Engineer: The target is a Ferritin/DPS domain-containing protein from Flavobacterium: MAVNETRFGLSKKEITSSTDNLTIILGSEMVFYVKMRNYHWNISGNSFIELHRLIEEQYKKVEFLIDEIAERISKLGGKAIGSMQEFLKNSVLEEAKTTTVGQKEMLEDLWNDHNTMAKKLREFIETIDEETSDLVTVDFLTSVLESHESMGWMLKKYLS

The starting design is a 63-residue minibinder: SREERREAAKQIKRALKFPLKAQVRAIIKKYGEDDPEAQVLVTPLNAQMQAVLAAHKEFLENH

This is the structural model for those sequences.
């Protein structure tokens, strides 16, 4: 990741640290988004109407987060990745299986992914906060973390 | 012990950064991060946080 100038008084090293972490989150969110679209199309069974709508609400939220993450990278002077290969390479999440899975497995997979995102976001927030002066990225990632915790909590209610 | 001194240094680092972080947050809340006035006001605060981080790093290298 190359940056051509300092921004907000951040050093080049700080900008690279923040943009590298944001890139992992961006790739992961794109993988998550595609998985949610898949499950929205394919979910069936009890509570179908509610779950179909819930998953749609979640992937729309993730779509919004994706744009904000990419814009944050751009504001820092980085270049957002933009190909499926790059998203997969940078993701901490796995794609959905190509075989059909049941409703419970879909919800568990989404819930686990929210937890994985929350864990990774906490790690990046701590690293950036402890090692850099990029507080704006820390606060931004904290809002992304809250979104995943809220969405994960909603899914957990269907799994209890 | 060495571990105790390093933990104390970490807490001092956090204490020195806290008021700077609070000021940055207030500026961003008031102006928005994209406002040119916010950029002018935040730049020296980030520089001060960078100095705190550099002093901490030097301490860890020498202790």
């Amino acid at each position: 990741m190359a940056v051509n100038e300092t921004r907000f008084g951040l050093s080049k090293k700080e900008i690279t640290s923040s943009t590298d972490n944001l890139t992992i989150i961006l790739g992961s969110e794109m993988v998550f988004y595609v998985k949610m679209r898949n499950y929205h199309w394919n979910i069936s069974g009890n509570s179908f109407i509610e779950l179909h709508r819930l998953i749609e609400e979640q992937y729309k939220k993730v779509e919004f987060l994706i744009d904000e993450i990419a814009e944050r990278i751009s504001k820092l002077g980085g270049k957002a990745i933009g190909s499926m290969q790059e998203f997969l390479k940078n993701s901490v999440l796995e794609e959905a299986k190509t075989t059909t899975v049941g409703q419970k497995e879909m919800l568990e997979d989404l819930w686990n992914d929210h937890n994985t995102m929350a864990k990774k976001l906490r790690e990046f927030i701590e690293t950036i906060d402890e090692e850099t002066s990029d507080l704006v990225t820390v606060d931004f990632l904290t809002s992304v973390l809250e979104s995943h915790e809220s969405m994960g909590w909603m899914l957990k209610k269907y799994l209890s | 012990s060495r571990e105790e001194r390093r933990e104390a240094a970490k807490q001092i680092k956090r204490a020195l950064k806290f008021p700077l972080k609070a000021q940055v947050r207030a500026i961003i809340k008031k102006y928005g991060e994209d406002d040119p006035e916010a950029q002018v006001l935040v730049t020296p605060l980030n520089a001060q946080m960078q100095a705190v981080l550099a002093a901490h790093k030097e301490f860890l290298e020498n202790h």

How does it sit?

Analyst: All structures and binding effects here are computed, not measured in a laboratory. The binder's first helix faces the target's acidic D129, E130 and D139 and nonpolar L135 and V136. Its connecting loop reaches the target's R72 and K75, and its second helix lies along target loops around F8 and S133.

Engineer: The first mutant combines R14L and E33D. Binder R14 forms a salt bridge with target E130, while binder E33 pairs with target R72 and K75 and rests on V136. What happens?

Analyst: It is predicted to bind much worse, with no reliable pose. Leucine removes a charge and aspartate shortens the reach, so either could be responsible.

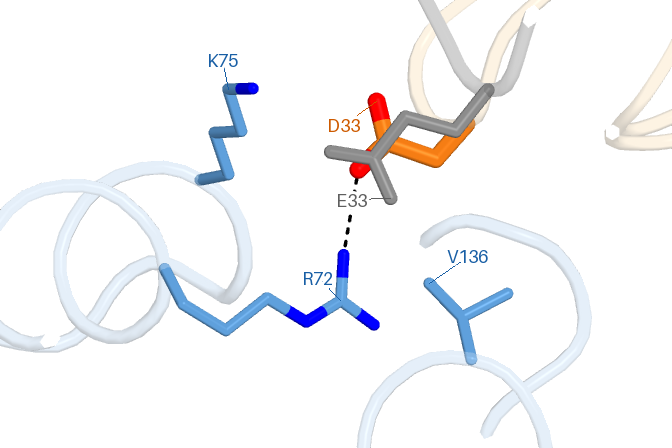
E33D near target R72, K75 and V136, with the old side chain gray, the new one orange and target residues blue. In every panel, a dashed line is a polar contact in that particular model; a bond that most other predictions lack is treated as absent in the text.

Engineer: What about K21Y? That lysine pairs with target D129 and lies against L135.

Analyst: It is predicted to be severely damaging, and the binding mode becomes uncertain. Lysine offers both a greasy stem and a positive tip, and tyrosine probably cannot replace that combination.

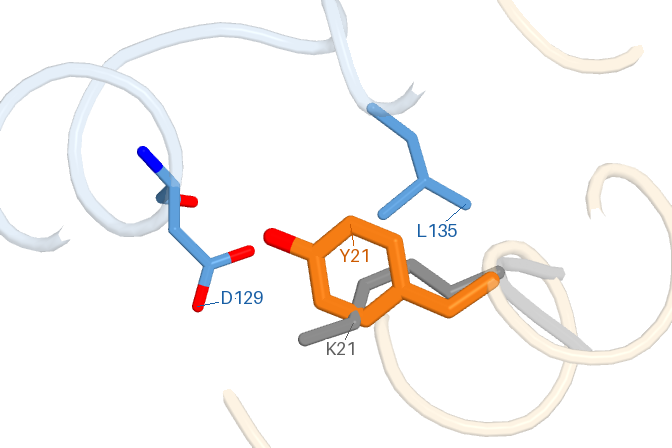
K21Y laid onto the earlier design's pose, beside target D129 and L135.

Engineer: Next come I28L, E33A, Q39H and N46T together. Binder I28 touches target V136, E33 pairs with R72 and K75, and Q39 touches F8. Binder N46 hydrogen-bonds to the target's F8 backbone and contacts S133.

Analyst: This mutant ranks better and becomes the working design. Binder L28, V42 and T43 now join H39 against target F8. Binder T46 keeps the backbone bond and nestles against target F8, G9 and L10, while A33 gives up the salt bridges. Closer packing around F8 may explain the gain, though this mutant cannot assign the credit.

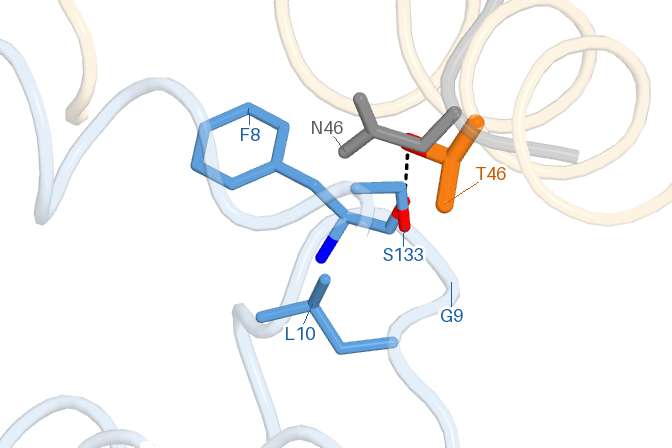
N46T with target F8, G9, L10 and S133.

Engineer: And K30E, where the lysine has no lasting contact with the target?

Analyst: It is computed to be strongly unfavorable, with no dependable pose. The contacts don't explain this, although reversing a charge could disturb the binder's own helix or its attraction to an acidic surface.

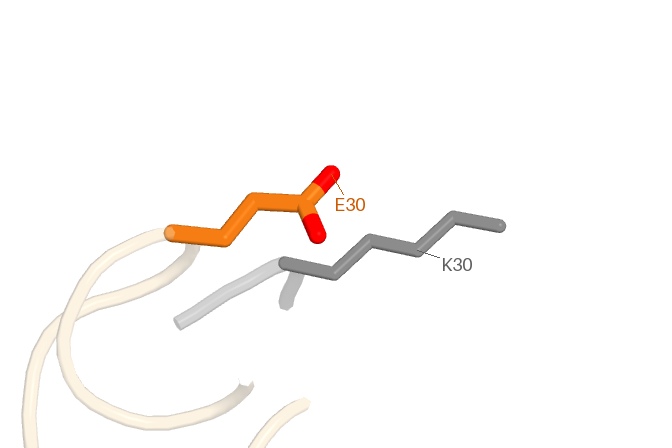
K30E, with no target residue close enough to draw.

Engineer: Binder Q50 hydrogen-bonds to target E14 and the G9 backbone. How does Q50M fare?

Analyst: It underperforms badly in silico and yields no convincing pose. Methionine is similar in size but lacks the amide, suggesting that this site needs hydrogen bonds.

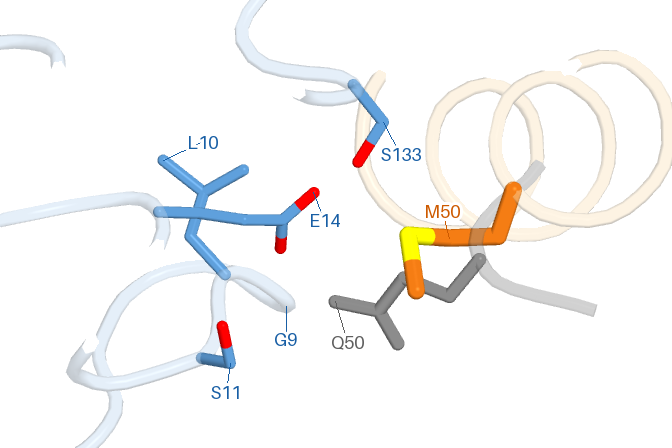
Q50M among target G9, L10, S11, E14 and S133.

Engineer: Now take K13N, R14H, K21V and A38I. Binder K13 and R14 pair with target E130, K21 engages D129 and L135, and A38 grazes F8.

Analyst: The mutant ranks far worse, and its placement is unreliable. Stripping positive charge from beside the target's acidic patch is a plausible cause, but the individual effects cannot be separated.

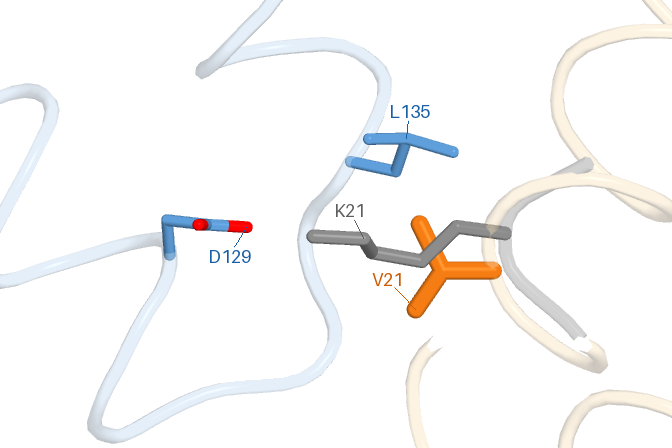
K21V laid onto the earlier design's pose, near target D129 and L135.

Engineer: What of K17L with F18A? Binder K17 hydrogen-bonds to the target backbone at D129 and T132, while F18 makes no regular contact.

Analyst: The pair is predicted to be advantageous and joins the working design. Neither new residue holds a contact, but binder K21 gains a bond to the target's D129 backbone, and M49 meets L135 as R25 leaves it. Leucine and alanine both favor helices, which may help, though neither is tested alone.

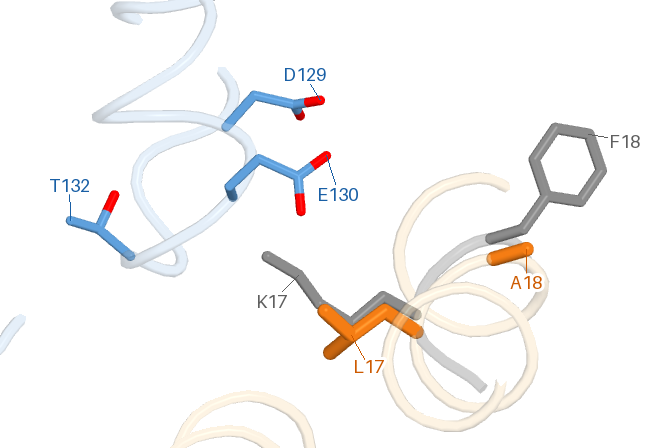
K17L and F18A, with target D129, E130 and T132.

Engineer: Then R14K, at the arginine paired with target E130?

Analyst: It is predicted to bind worse. The lysine makes no stable contact, and binder K13 also loses its salt bridge to E130. Charge alone seems insufficient; arginine's longer reach and broad tip probably matter.

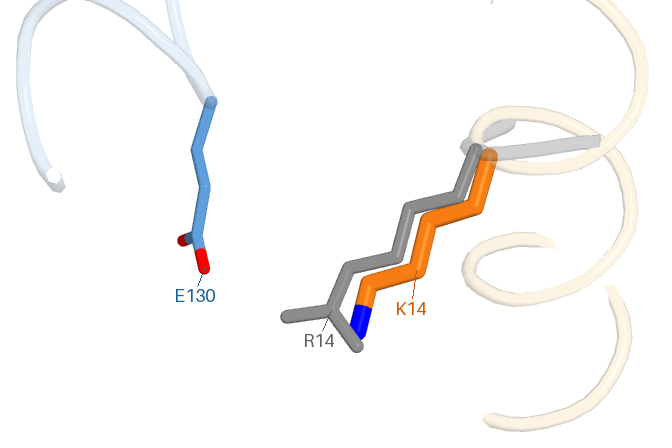
R14K beside target E130.

Engineer: Consider K13E with L28V. Binder K13 bonds to both the side chain and backbone of target E130, and L28 lies against F8 and V136.

Analyst: That ranks worse. Binder E13 puts negative charge near target E130, while the shorter V28 leaves F8 and only brushes V136. Repulsion and looser packing could both contribute.

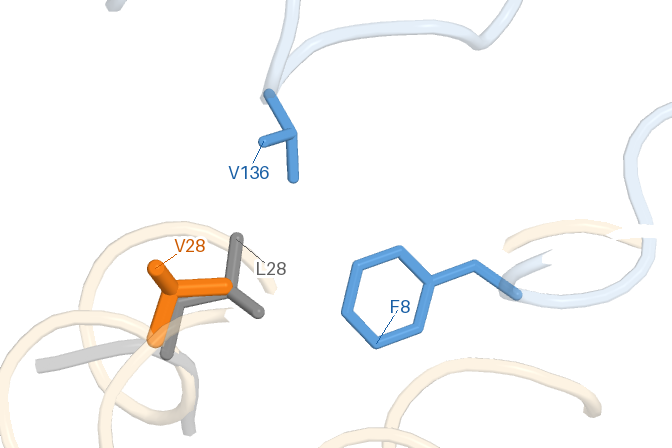
L28V with target F8 and V136.

Engineer: Another mutant carries L28I, A33E, P44A and T46N. Binder L28 and A33 touch target F8, and L28 also meets V136. Binder T46 holds the target's F8 backbone, G9 and L10, and P44 has no steady partner.

Analyst: It is computed to be highly unfavorable. Binder E33 gains a salt bridge with target R72, but I28 loses F8, N46 trades G9 and L10 for S133, and A44 remains unengaged. A looser hold on the F8 loop may outweigh the added charge pair.

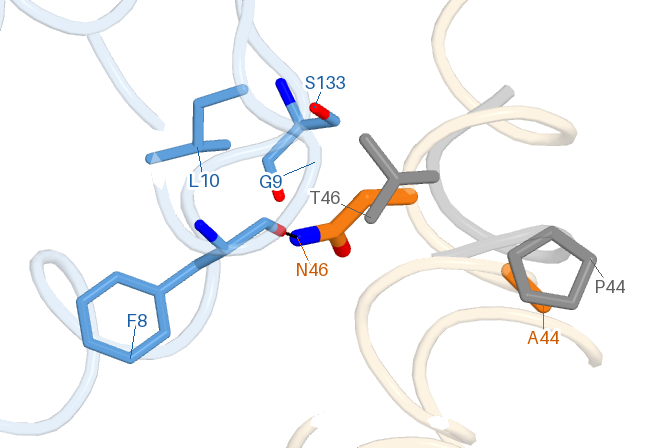
T46N and P44A, with target F8, G9, L10 and S133.

Engineer: How about K13H alone, replacing the lysine that grips target E130?

Analyst: It is predicted to bind far worse. The histidine scarcely reaches E130. Being shorter and mostly uncharged, it presumably cannot sustain either the salt bridge or the backbone bond.

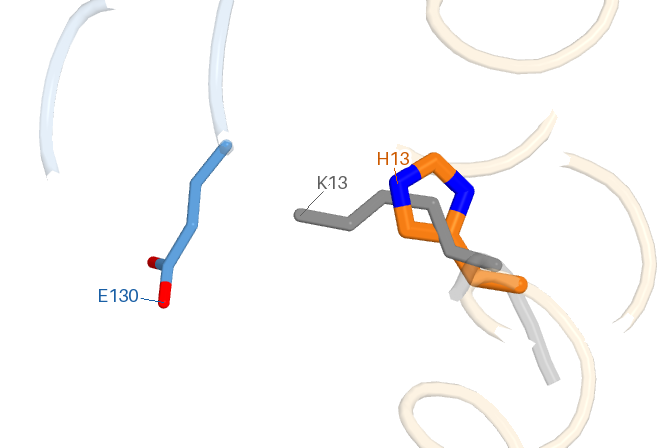
K13H next to target E130.

Engineer: R25K and D34E both preserve charge. Binder R25 pairs with target D139, and binder D34 with target K75. What is the result?

Analyst: The pair is predicted to be very damaging. Binder E34 still reaches K75, but K25 loses D139. That points toward the arginine, although the longer acid could also carry a cost.

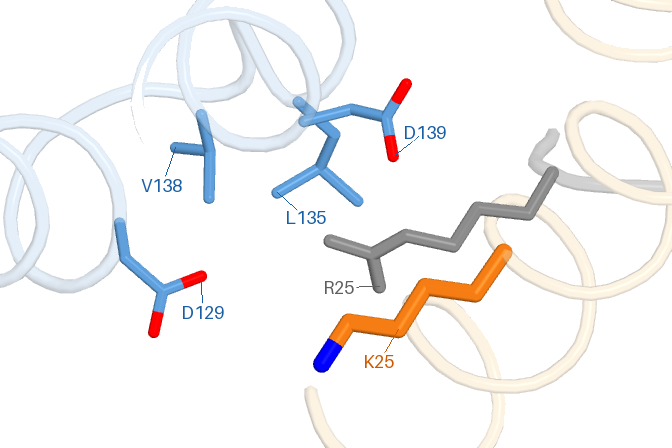
R25K with target D129, L135, V138 and D139.

Engineer: And D34Y with M49G? Binder D34 pairs with target K75, while M49 rests on S133 and L135.

Analyst: This ranks much worse, with no trustworthy pose. Tyrosine removes the charge, while glycine removes a packing side chain and tends to weaken helices. Either might be enough.

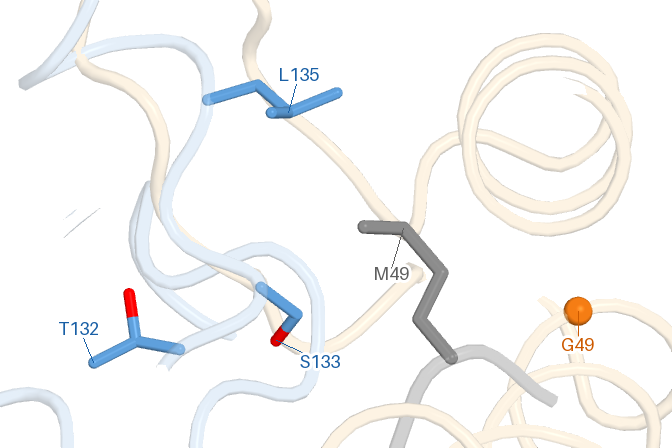
M49G laid onto the earlier design's pose, near target T132, S133 and L135.

Engineer: What does T46N do by itself? The threonine bonds to the target's F8 backbone and sits against G9 and L10.

Analyst: It underperforms by a wide margin in silico. Asparagine keeps that bond and adds one to the G9 backbone, yet leaves L10, and binder L28 and V42 lose target F8. Threonine's compact, branched shape probably seats this loop in a way that extra hydrogen bonding cannot replace.

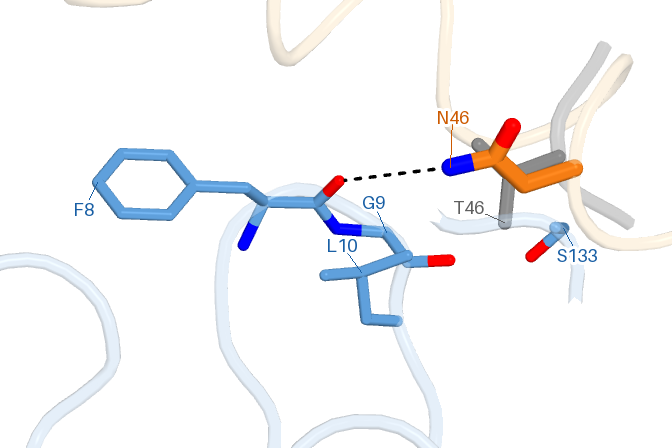
T46N against target F8, G9, L10 and S133.

Engineer: Suppose K13H comes with D34E, changing the binder residues paired with target E130 and K75, respectively.

Analyst: The combination is computed to be strongly unfavorable. Binder E34 retains K75, while H13 again hardly touches E130. K13H alone could account for this, so the effect of D34E remains unclear.

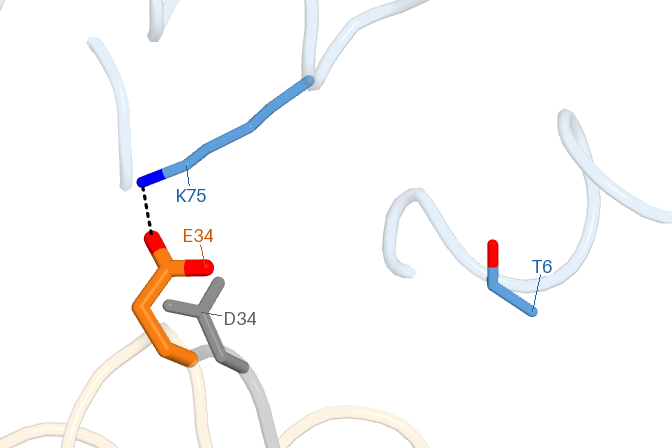
D34E with target T6 and K75.

Engineer: In the working design, binder H39 bonds to the target's E5 backbone and touches T6 and F8. What about H39Y?

Analyst: It is predicted to be tolerated, ranking about the same, so histidine stays. Tyrosine loses the bond but lies against target E5, T6 and F8. Either ring seems able to cover this surface.

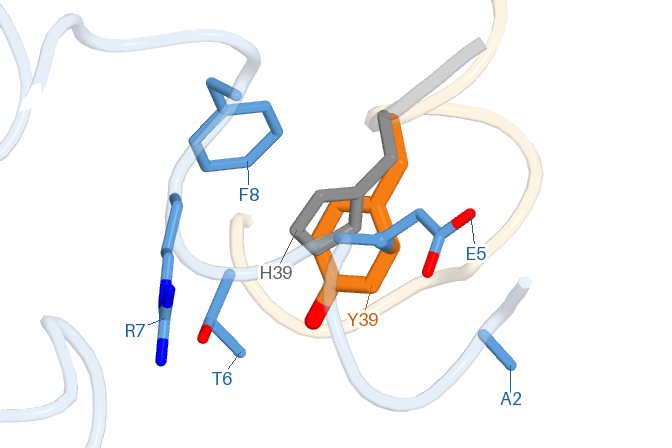
H39Y with target A2, E5, T6, R7 and F8.

Engineer: And A33E alone, where the alanine touches target F8?

Analyst: It is predicted to bind better and is carried forward. The glutamate keeps F8, forms salt bridges with target R7, R72 and K75, and adds a backbone hydrogen bond to R7. An acid appears well matched to this basic cluster, so the earlier gain that included E33A probably came from the accompanying mutations.

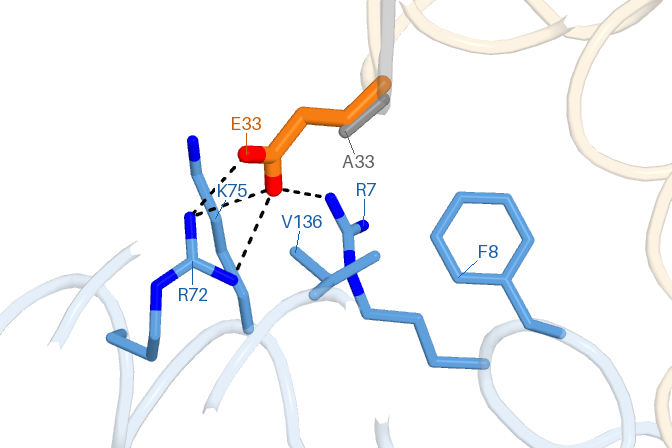
A33E among target R7, F8, R72, K75 and V136.

Engineer: Which design comes out best overall?

Analyst: That last mutant, which ranks far better than the start and has a confidently predicted interface. It carries K17L, F18A, I28L, Q39H and N46T, with E33 restored: SREERREAAKQIKRALLAPLKAQVRAILKKYGEDDPEAHVLVTPLTAQMQAVLAAHKEFLENH

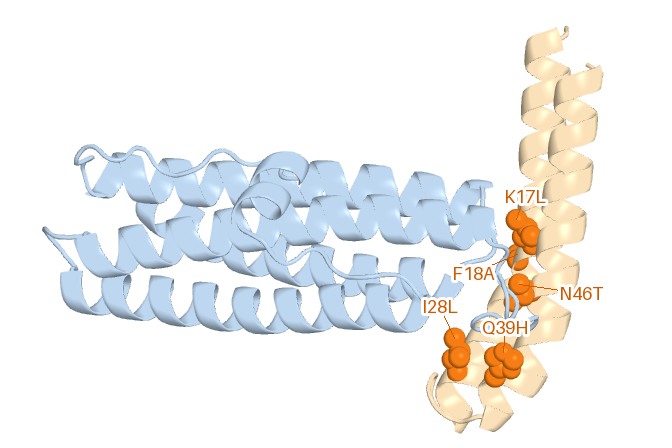
The final complex, with the target pale blue, the binder pale orange and side chains that differ from the start as orange spheres.

Engineer: What does this target want from a binder?

Analyst: The predictions favor long, positive side chains facing its acidic patch: binder K13 and R14 at target E130, K21 at D129, and R25 at D139. In the binder's loop, they favor acidic E33 and D34 facing the target's R7, R72 and K75 cluster.

Around target F8, they favor close packing from binder L28, V42, T43 and particularly T46, with either histidine or tyrosine at 39. Binder Q50 supplies an amide for target G9 and E14, while V24, M49 and L53 cover the stretch from target E131 to L135.

They disfavor removing the positive charge at binder 13 or 21, lysine at 14, asparagine at 46, methionine at 50 and glutamate at 30. The evidence for L28, R25, D34 and M49 is less direct, since those positions change only alongside others.